# Side-chain swaps in a minibinder against a GNAT acetyltransferase

The target is a bacterial acetyltransferase of the GNAT family.

Target sequence: MNRPRRSDEQHFLSEPLSPEHRHDDFSCGRTSLDLWLRQHALRAQRAGTARTHVWTVRGSMSVRAYYAVAPTQLNREDGLSRSMSAGYTSVPAYLVARLAVDLELQGRGLGAELLLDALELIVEAAELGGGRLVVVDAIDEMARAFYEHHGFTRIGGSDRLVIKVATVADVLRRSKRL

Starting minibinder: MSKEKKKKMVKIIKNFFEYLSKDKKFPKALEYKDEIFKKAGGDEEKVKKLLKEFFKKNLEYFFALFKYLNKIR

Predicted starting complex, target first:
């Protein structure tokens, strides 16, 4: 897996959301994601309930992509396998709550790179606090196929998918992203 | 993890538990801190292992750590 958006990407920097970022023109084709960035993301950032990272072009504060990560827990009753739950009734996890690329930039594989960026943040967080799983909720069939392509597995026949943090870390290490 | 990174991790975690000790939702924060570090006996790698097990068993602290780390960035 590749880390170019943080340091190697010629056109994008990945950085924590701050009050100086401009998001009024951001449009990813899904109104709920556009509005959350504009109206809620900074409050969540300051409160620490979610960590939002944005992609900007060097020399600009305009947001071109973003993801938001939040802590969560999953229950075995939700359909977790024994391997996923490690025998616990409830396991700590990280939710990739939002993943959005500006409409003008879509179709270039940047969604995959954005997901990898979020996964690197999660692996770093897990070094201190643990956390067993990464969780996503697919909003449609295309999103589900995207996550399954990247190694996530559906739980309980739902649109919720998981992957072990250990698996992500191993993949990132083999790709020399860590 | 380098030795310097492990020492920095230990400092962050000690500060985290001290921060939480002022929150009524976490009345045992200092007790847990003391237990973890006593069991580790000065071994930073053992601190890391004990912390991962602690957070797995104490989800409210897992959530609190995530919030704390965002705050101190």
């Amino acid at each position: 897996m590749n880390r170019p958006r943080r340091s190697d990407e010629q056109h994008f920097l990945s950085e924590p959301l701050s009050p100086e970022h401009r998001h009024d023109d951001f449009s990813c084709g899904r109104t709920s994601l556009d509005l959350w960035l504009r109206q809620h993301a900074l409050r969540a950032q300051r409160a620490g309930t979610a960590r939002t990272h944005v992609w900007t072009v060097r020399g600009s504060m305009s947001v071109r992509a973003y993801y938001a990560v939040a802590p969560t827990q999953l229950n075995r009753e939700d359909g977790l396998s024994r391997s996923m739950s490690a025998g616990y009734t409830s396991v700590p996890a990280y939710l990739v709550a939002r993943l959005a690329v500006d409409l003008e930039l879509q179709g270039r594989g940047l969604g995959a790179e954005l997901l990898l960026d979020a996964l690197e943040l999660i692996v770093e967080a897990a070094e201190l606090g643990g956390g067993r799983l990464v969780v996503v909720d697919a909003i449609d069939e295309m999103a589900r196929a995207f996550y399954e392509h990247h190694g996530f597995t559906r739980i309980g026949g739902s649109d919720r998918l998981v992957i072990k943090v250990a698996t992500v870390a191993d993949v990132l290490r083999r790709s020399k992203r860590l | 993890m380098s030795k310097e990174k492990k020492k920095k991790m230990v400092k962050i975690i000690k500060n985290f538990f001290e921060y939480l000790s002022k929150d009524k939702k976490f009345p045992k924060a200092l007790e847990y801190k003391d237990e973890i570090f006593k069991k580790a006996g000065g071994d930073e790698e053992k601190v890391k292992k004990l912390l991962k097990e602690f957070f797995k068993k104490n989800l409210e602290y897992f959530f609190a750590l995530f919030k704390y780390l965002n705050k101190i960035r």

All structures and changes in binding described here come from prediction, not from measurement.

## Mutant 1: L65F

Binder L65, in helix 4, rests against target L128. Swapping it for phenylalanine leaves predicted binding about the same, so the starting design remains the incumbent. The ring reaches target G129 as well as L128. Elsewhere, binder K52 gains a hydrogen bond to the target backbone and binder N70 loses one, so small changes may be cancelling.

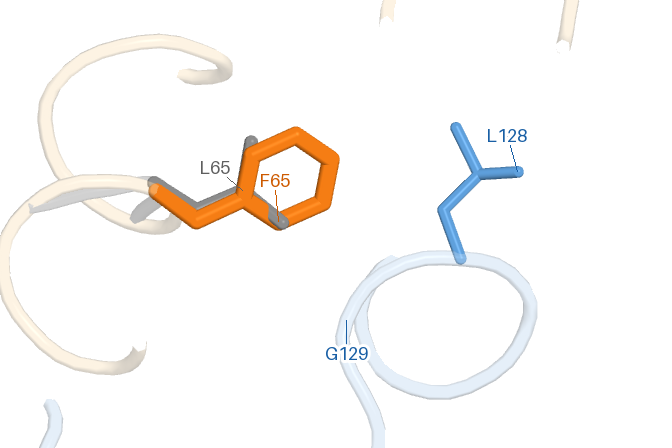
L65F, with the old side chain in gray, the new one in orange, and target L128 and G129 in blue. Here and below, any dashes link polar atoms that lie close in one sampled model; the text follows the consensus of the predictions, so the two can differ.

## Mutant 2: F62L

Binder F62, in helix 4, nestles among target P92, A93, Y94, G129 and G131. Leucine here is predicted to weaken binding greatly, and the swap is dropped. The mutant cannot be placed reliably on the target. A broad, flat ring probably covers this junction of strand and glycine-rich loop better than a smaller, branched side chain.

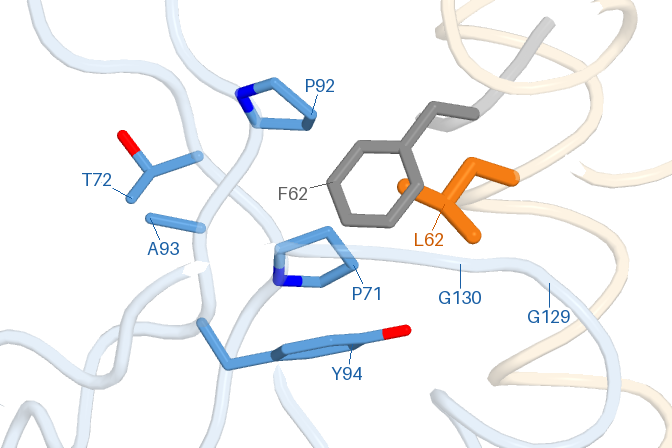
F62L among target P71, P92, A93, Y94 and G129.

## Mutant 3: L51M

Binder L51, in helix 3, only grazes target L128. Methionine makes no appreciable difference to expected affinity, and the incumbent stays. M51 forms no lasting contact with the target, suggesting that the position is peripheral.

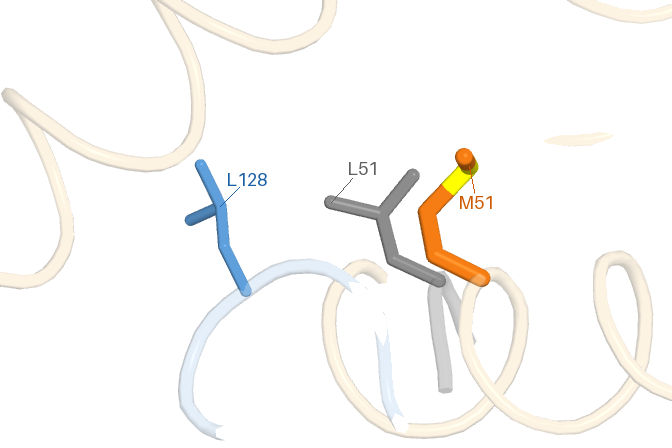
L51M near target L128.

## Mutant 4: F66M

Binder F66, in helix 4, lies across target strand residues R51, V69, A70, P71 and Y94. The predicted effect of methionine is negative, and it is not kept. No dependable bound arrangement emerges. In this design, a flexible chain may anchor the helix less firmly than a rigid ring.

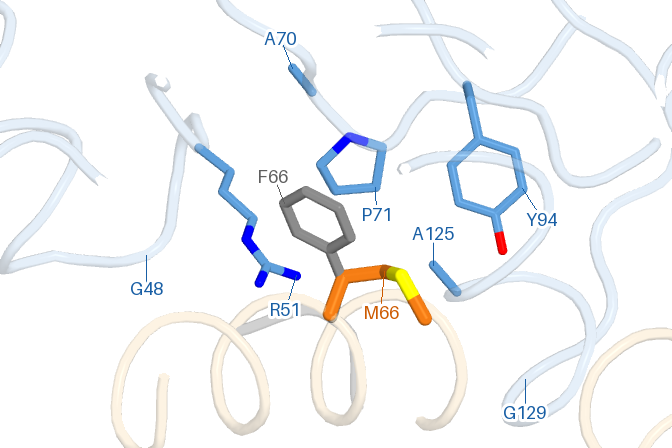
F66M with target R51, A70, P71 and Y94.

## Mutant 5: F62M+L69Y

Both swaps fall in binder helix 4, where F62 covers target P92 to Y94, G129 and G131, and L69 meets target L128. The pair is expected to reduce affinity and is set aside. Its placement is too uncertain to assign contacts. Losing the F62 ring is a plausible cause, given F62L, but neither swap is tested alone.

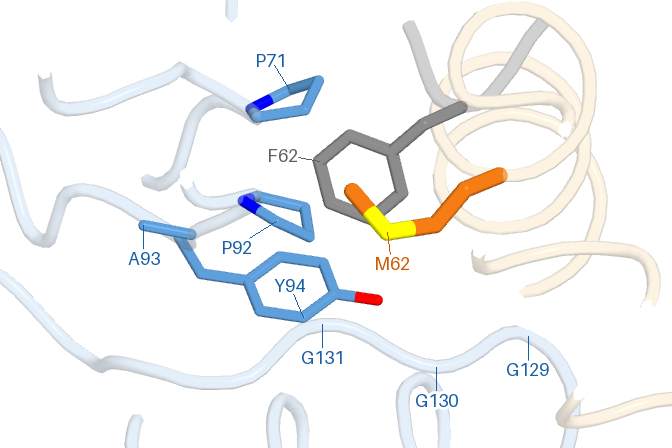
F62M with target P92, A93, Y94, G129 and G131.

## Mutant 6: L69R

Arginine replaces binder L69, a nonpolar partner of target L128. The predicted effect is strongly negative, so leucine stays. The modelled complex is unreliable, but a likely explanation is that a charged group is costly to strip of water beside a target leucine.

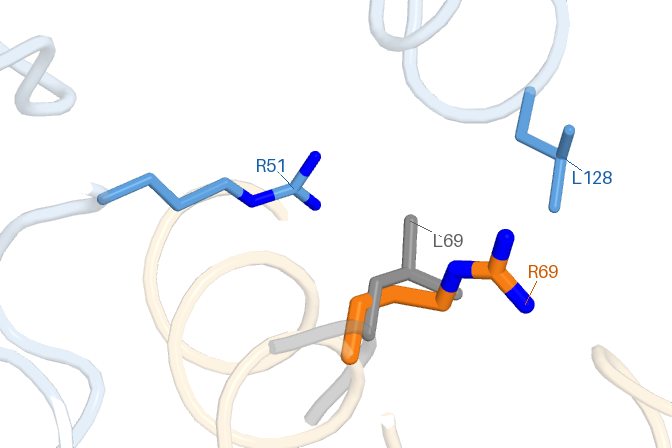
L69R, superimposed on the earlier design's pose, with target R51 and L128.

## Mutant 7: K48H+E53M

In binder helix 3, K48 forms a salt bridge with target E127, while E53 brushes target Y88. Predicted affinity is essentially unchanged by the two swaps, and neither is retained. H48 hydrogen-bonds to the backbone of E127, M53 finds no stable partner, and binder F62 loses touch with target A93. The salt bridge may be worth little, or the new hydrogen bond may compensate.

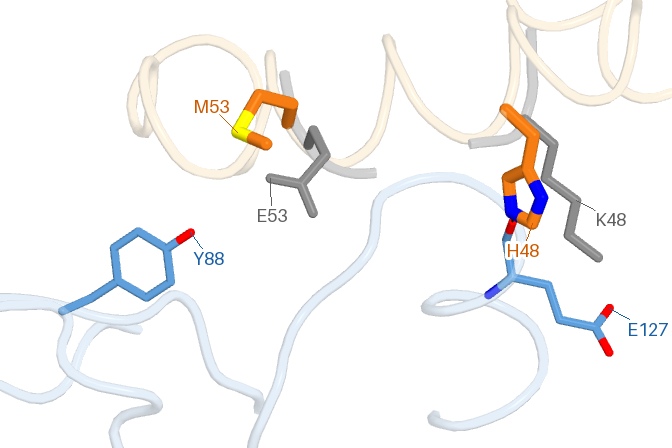
K48H+E53M with target Y88 and E127.

## Mutant 8: F66I+R73K

Binder F66 covers the strand surface around target P71 and Y94, and the binder's terminal R73 makes glancing contact with target P16. Together, these swaps are predicted to weaken binding sharply, and the incumbent stands. No trustworthy complex is available to inspect. Isoleucine, branched close to the backbone, may fit poorly where the ring lay, although a contribution from R73K cannot be excluded.

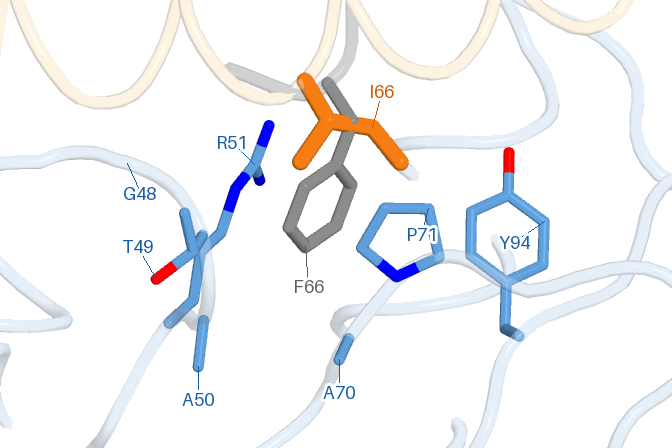
F66I, overlaid on the earlier design's pose, with target R51, A70, P71 and Y94.

## Mutant 9: F55N

Binder F55, in helix 3, leans on target G129 at the end of a target helix. Asparagine is expected to enhance affinity greatly, and this mutant becomes the incumbent. N55 hydrogen-bonds to the backbone of G129, while binder N70 loses its bond to the backbone of target Q45. Glycine leaves its backbone accessible, so a small amide probably satisfies a polar group that the bulky ring could only cover.

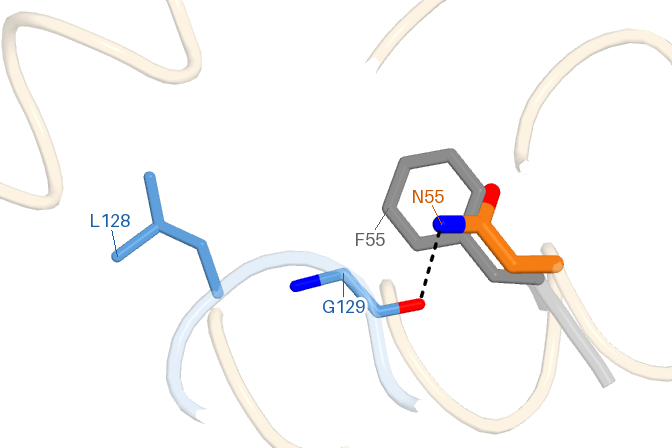
F55N beside target L128 and G129.

## Mutant 10: M9S+F66M

In the new incumbent, binder M9 in helix 1 contacts target E127 and L128, and binder F66 still spans target R51, V69 to P71 and Y94. The predicted effect of the pair is neutral, and it is not carried forward. S9 scarcely reaches L128, while M66 touches target P71, Y94 and G129. Binder K52 and K71 pick up target G129 and A47, respectively.

F66M alone lowers predicted affinity in the starting design, so its cost seems to depend on context. N55 may steady the complex enough to tolerate it, though M9S is also present.

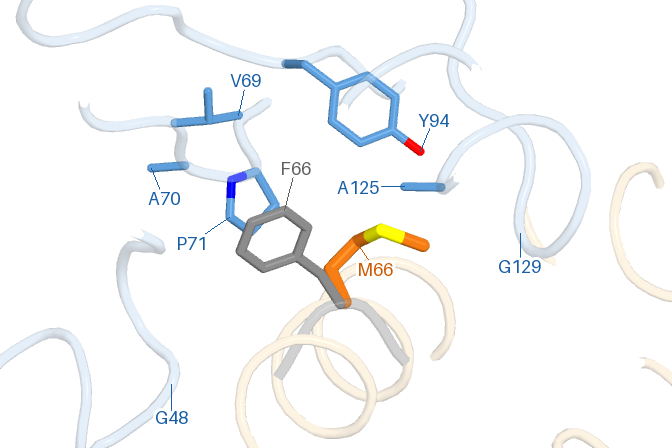
F66M with target V69, P71, Y94 and G129.

## Mutant 11: L59P

Binder L59, early in helix 4, sits against target Q73 and P92. Proline is expected to reduce affinity and is discarded. P59 keeps Q73 but loses P92, while binder F62 gains target G129. The shorter reach is a likely cause, and proline's constrained backbone may also shift the start of the helix.

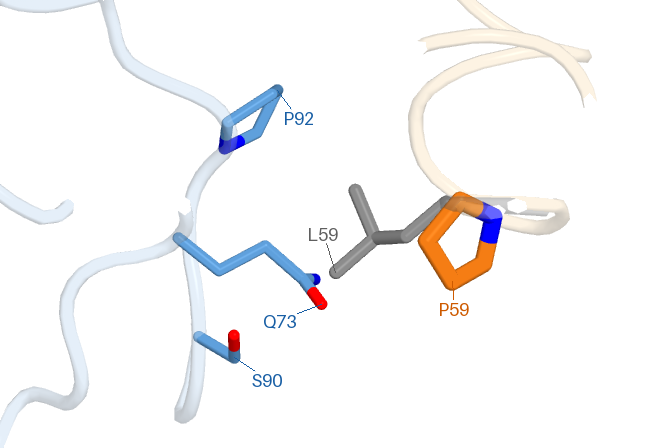
L59P with target Q73, S90 and P92.

## Mutant 12: L65F

With N55 in place, binder L65 touches both target L128 and G129. Phenylalanine is now predicted to strengthen binding, making F55N+L65F the incumbent. F65 has the same partners, so its contacts alone do not explain the gain. Binder R73 no longer lies against target R51, which may relieve repulsion between positive charges. Since the same swap is neutral in the starting design, its benefit appears to depend on F55N.

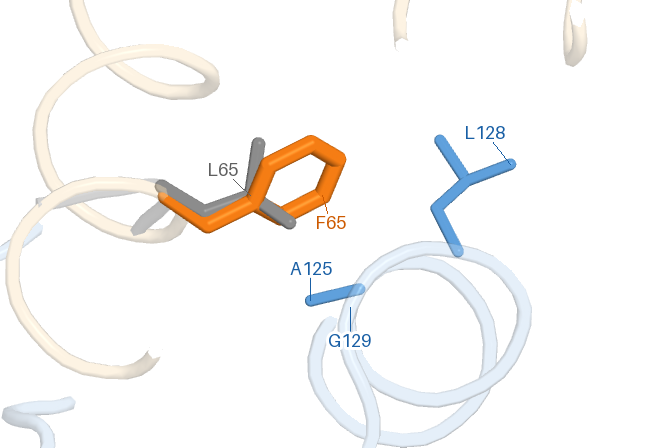
L65F with target A125, L128 and G129.

## Mutant 13: F63Y

Binder F63, in helix 4, lies over target P71 and T72. With tyrosine, predicted binding stays level, and the incumbent is unchanged. Y63 preserves both contacts and adds a hydrogen bond to target Q73. That bond may merely replace those that both groups would otherwise make with water.

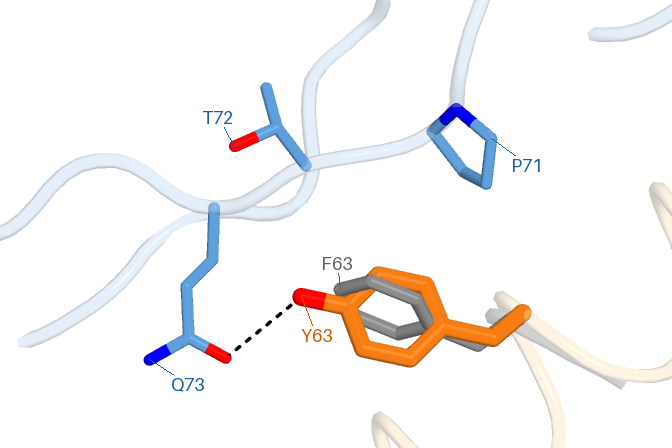
F63Y with target P71, T72 and Q73.

## Mutant 14: K48I+K56N

Both lysines belong to binder helix 3, where K48 now only skims target E127 and K56 rests on target Y88. The predicted effect is positive, and both swaps join the incumbent. I48 remains marginal, whereas N56 contacts target P92 and hydrogen-bonds to the backbone of target G131. Binder M9 and N55 also gain packing against target E127 and G129, respectively. Another amide bound to glycine backbone is a plausible reason, but the two swaps cannot be credited separately.

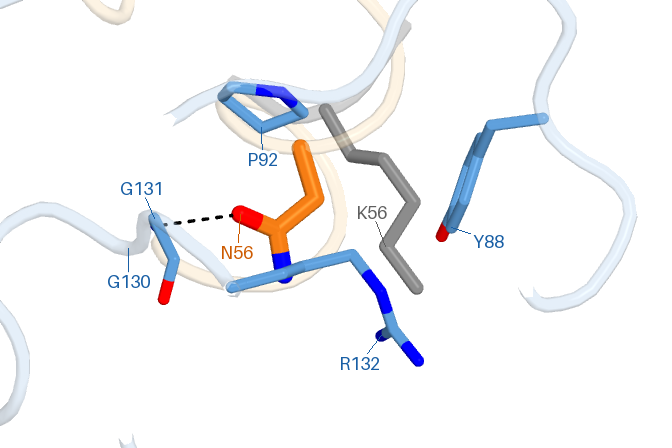
K56N with target Y88, P92, G130 and G131.

## Mutant 15: N70E

Binder N70, in helix 4, hydrogen-bonds to the backbone of target Q45 and A50 and contacts target G48 and R51. Glutamate leaves expected affinity much as it is, so asparagine stays. E70 touches Q45 and G48 without either bond, while binder F66 gives up target A70 and gains packing and a backbone hydrogen bond with R51. These exchanges may roughly balance.

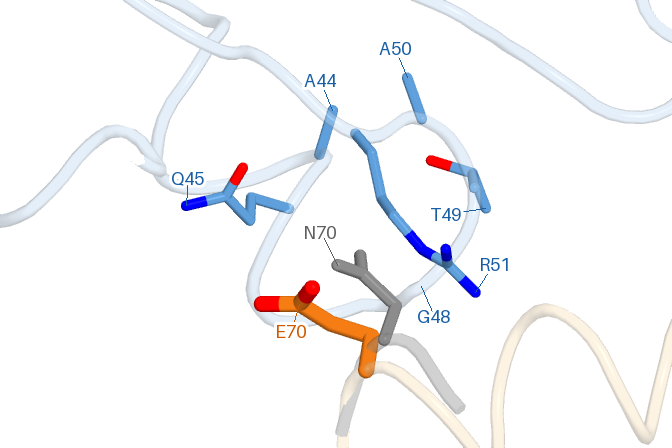
N70E with target Q45, G48, A50 and R51.

## The final design: K48I+F55N+K56N+L65F

Mutant 14 is the best design overall and is predicted to bind far more strongly than the start, with a confidently modelled interface.

Final sequence: MSKEKKKKMVKIIKNFFEYLSKDKKFPKALEYKDEIFKKAGGDEEKVIKLLKEFNNKNLEYFFAFFKYLNKIR

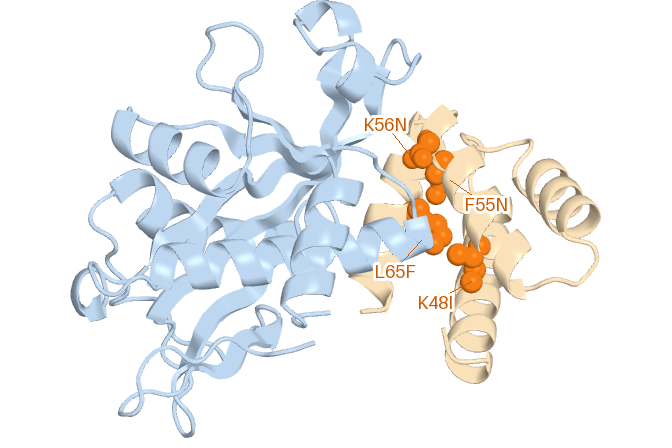
The whole final complex, with the target in pale blue, the binder in pale orange, and the side chains changed by K48I+F55N+K56N+L65F as orange spheres.

## What this target wants from a binder

The predictions favor a largely nonpolar face on binder helix 4. Phenylalanine suits position 62, against target P92 to Y94, and is the safest choice at 66, over target V69 to P71 and Y94, although methionine is tolerated there in one context. Leucine is preferred at binder positions 59 and 69. Phenylalanine at 65, beside target L128, helps once binder N55 is present.

Along target G129 to G131, the predictions favor small polar side chains that can bond to the backbone. Asparagine at binder position 55 has the clearest support, while asparagine at 56 is supported only together with K48I.

Binder positions 51, 63 and 70 accept the alternatives tried, and an added hydrogen bond does not by itself raise predicted affinity. The modelled outcomes argue against removing the ring at binder position 62, placing arginine at 69 or proline at 59, keeping a bulky ring at 55 and, less certainly, using isoleucine at 66.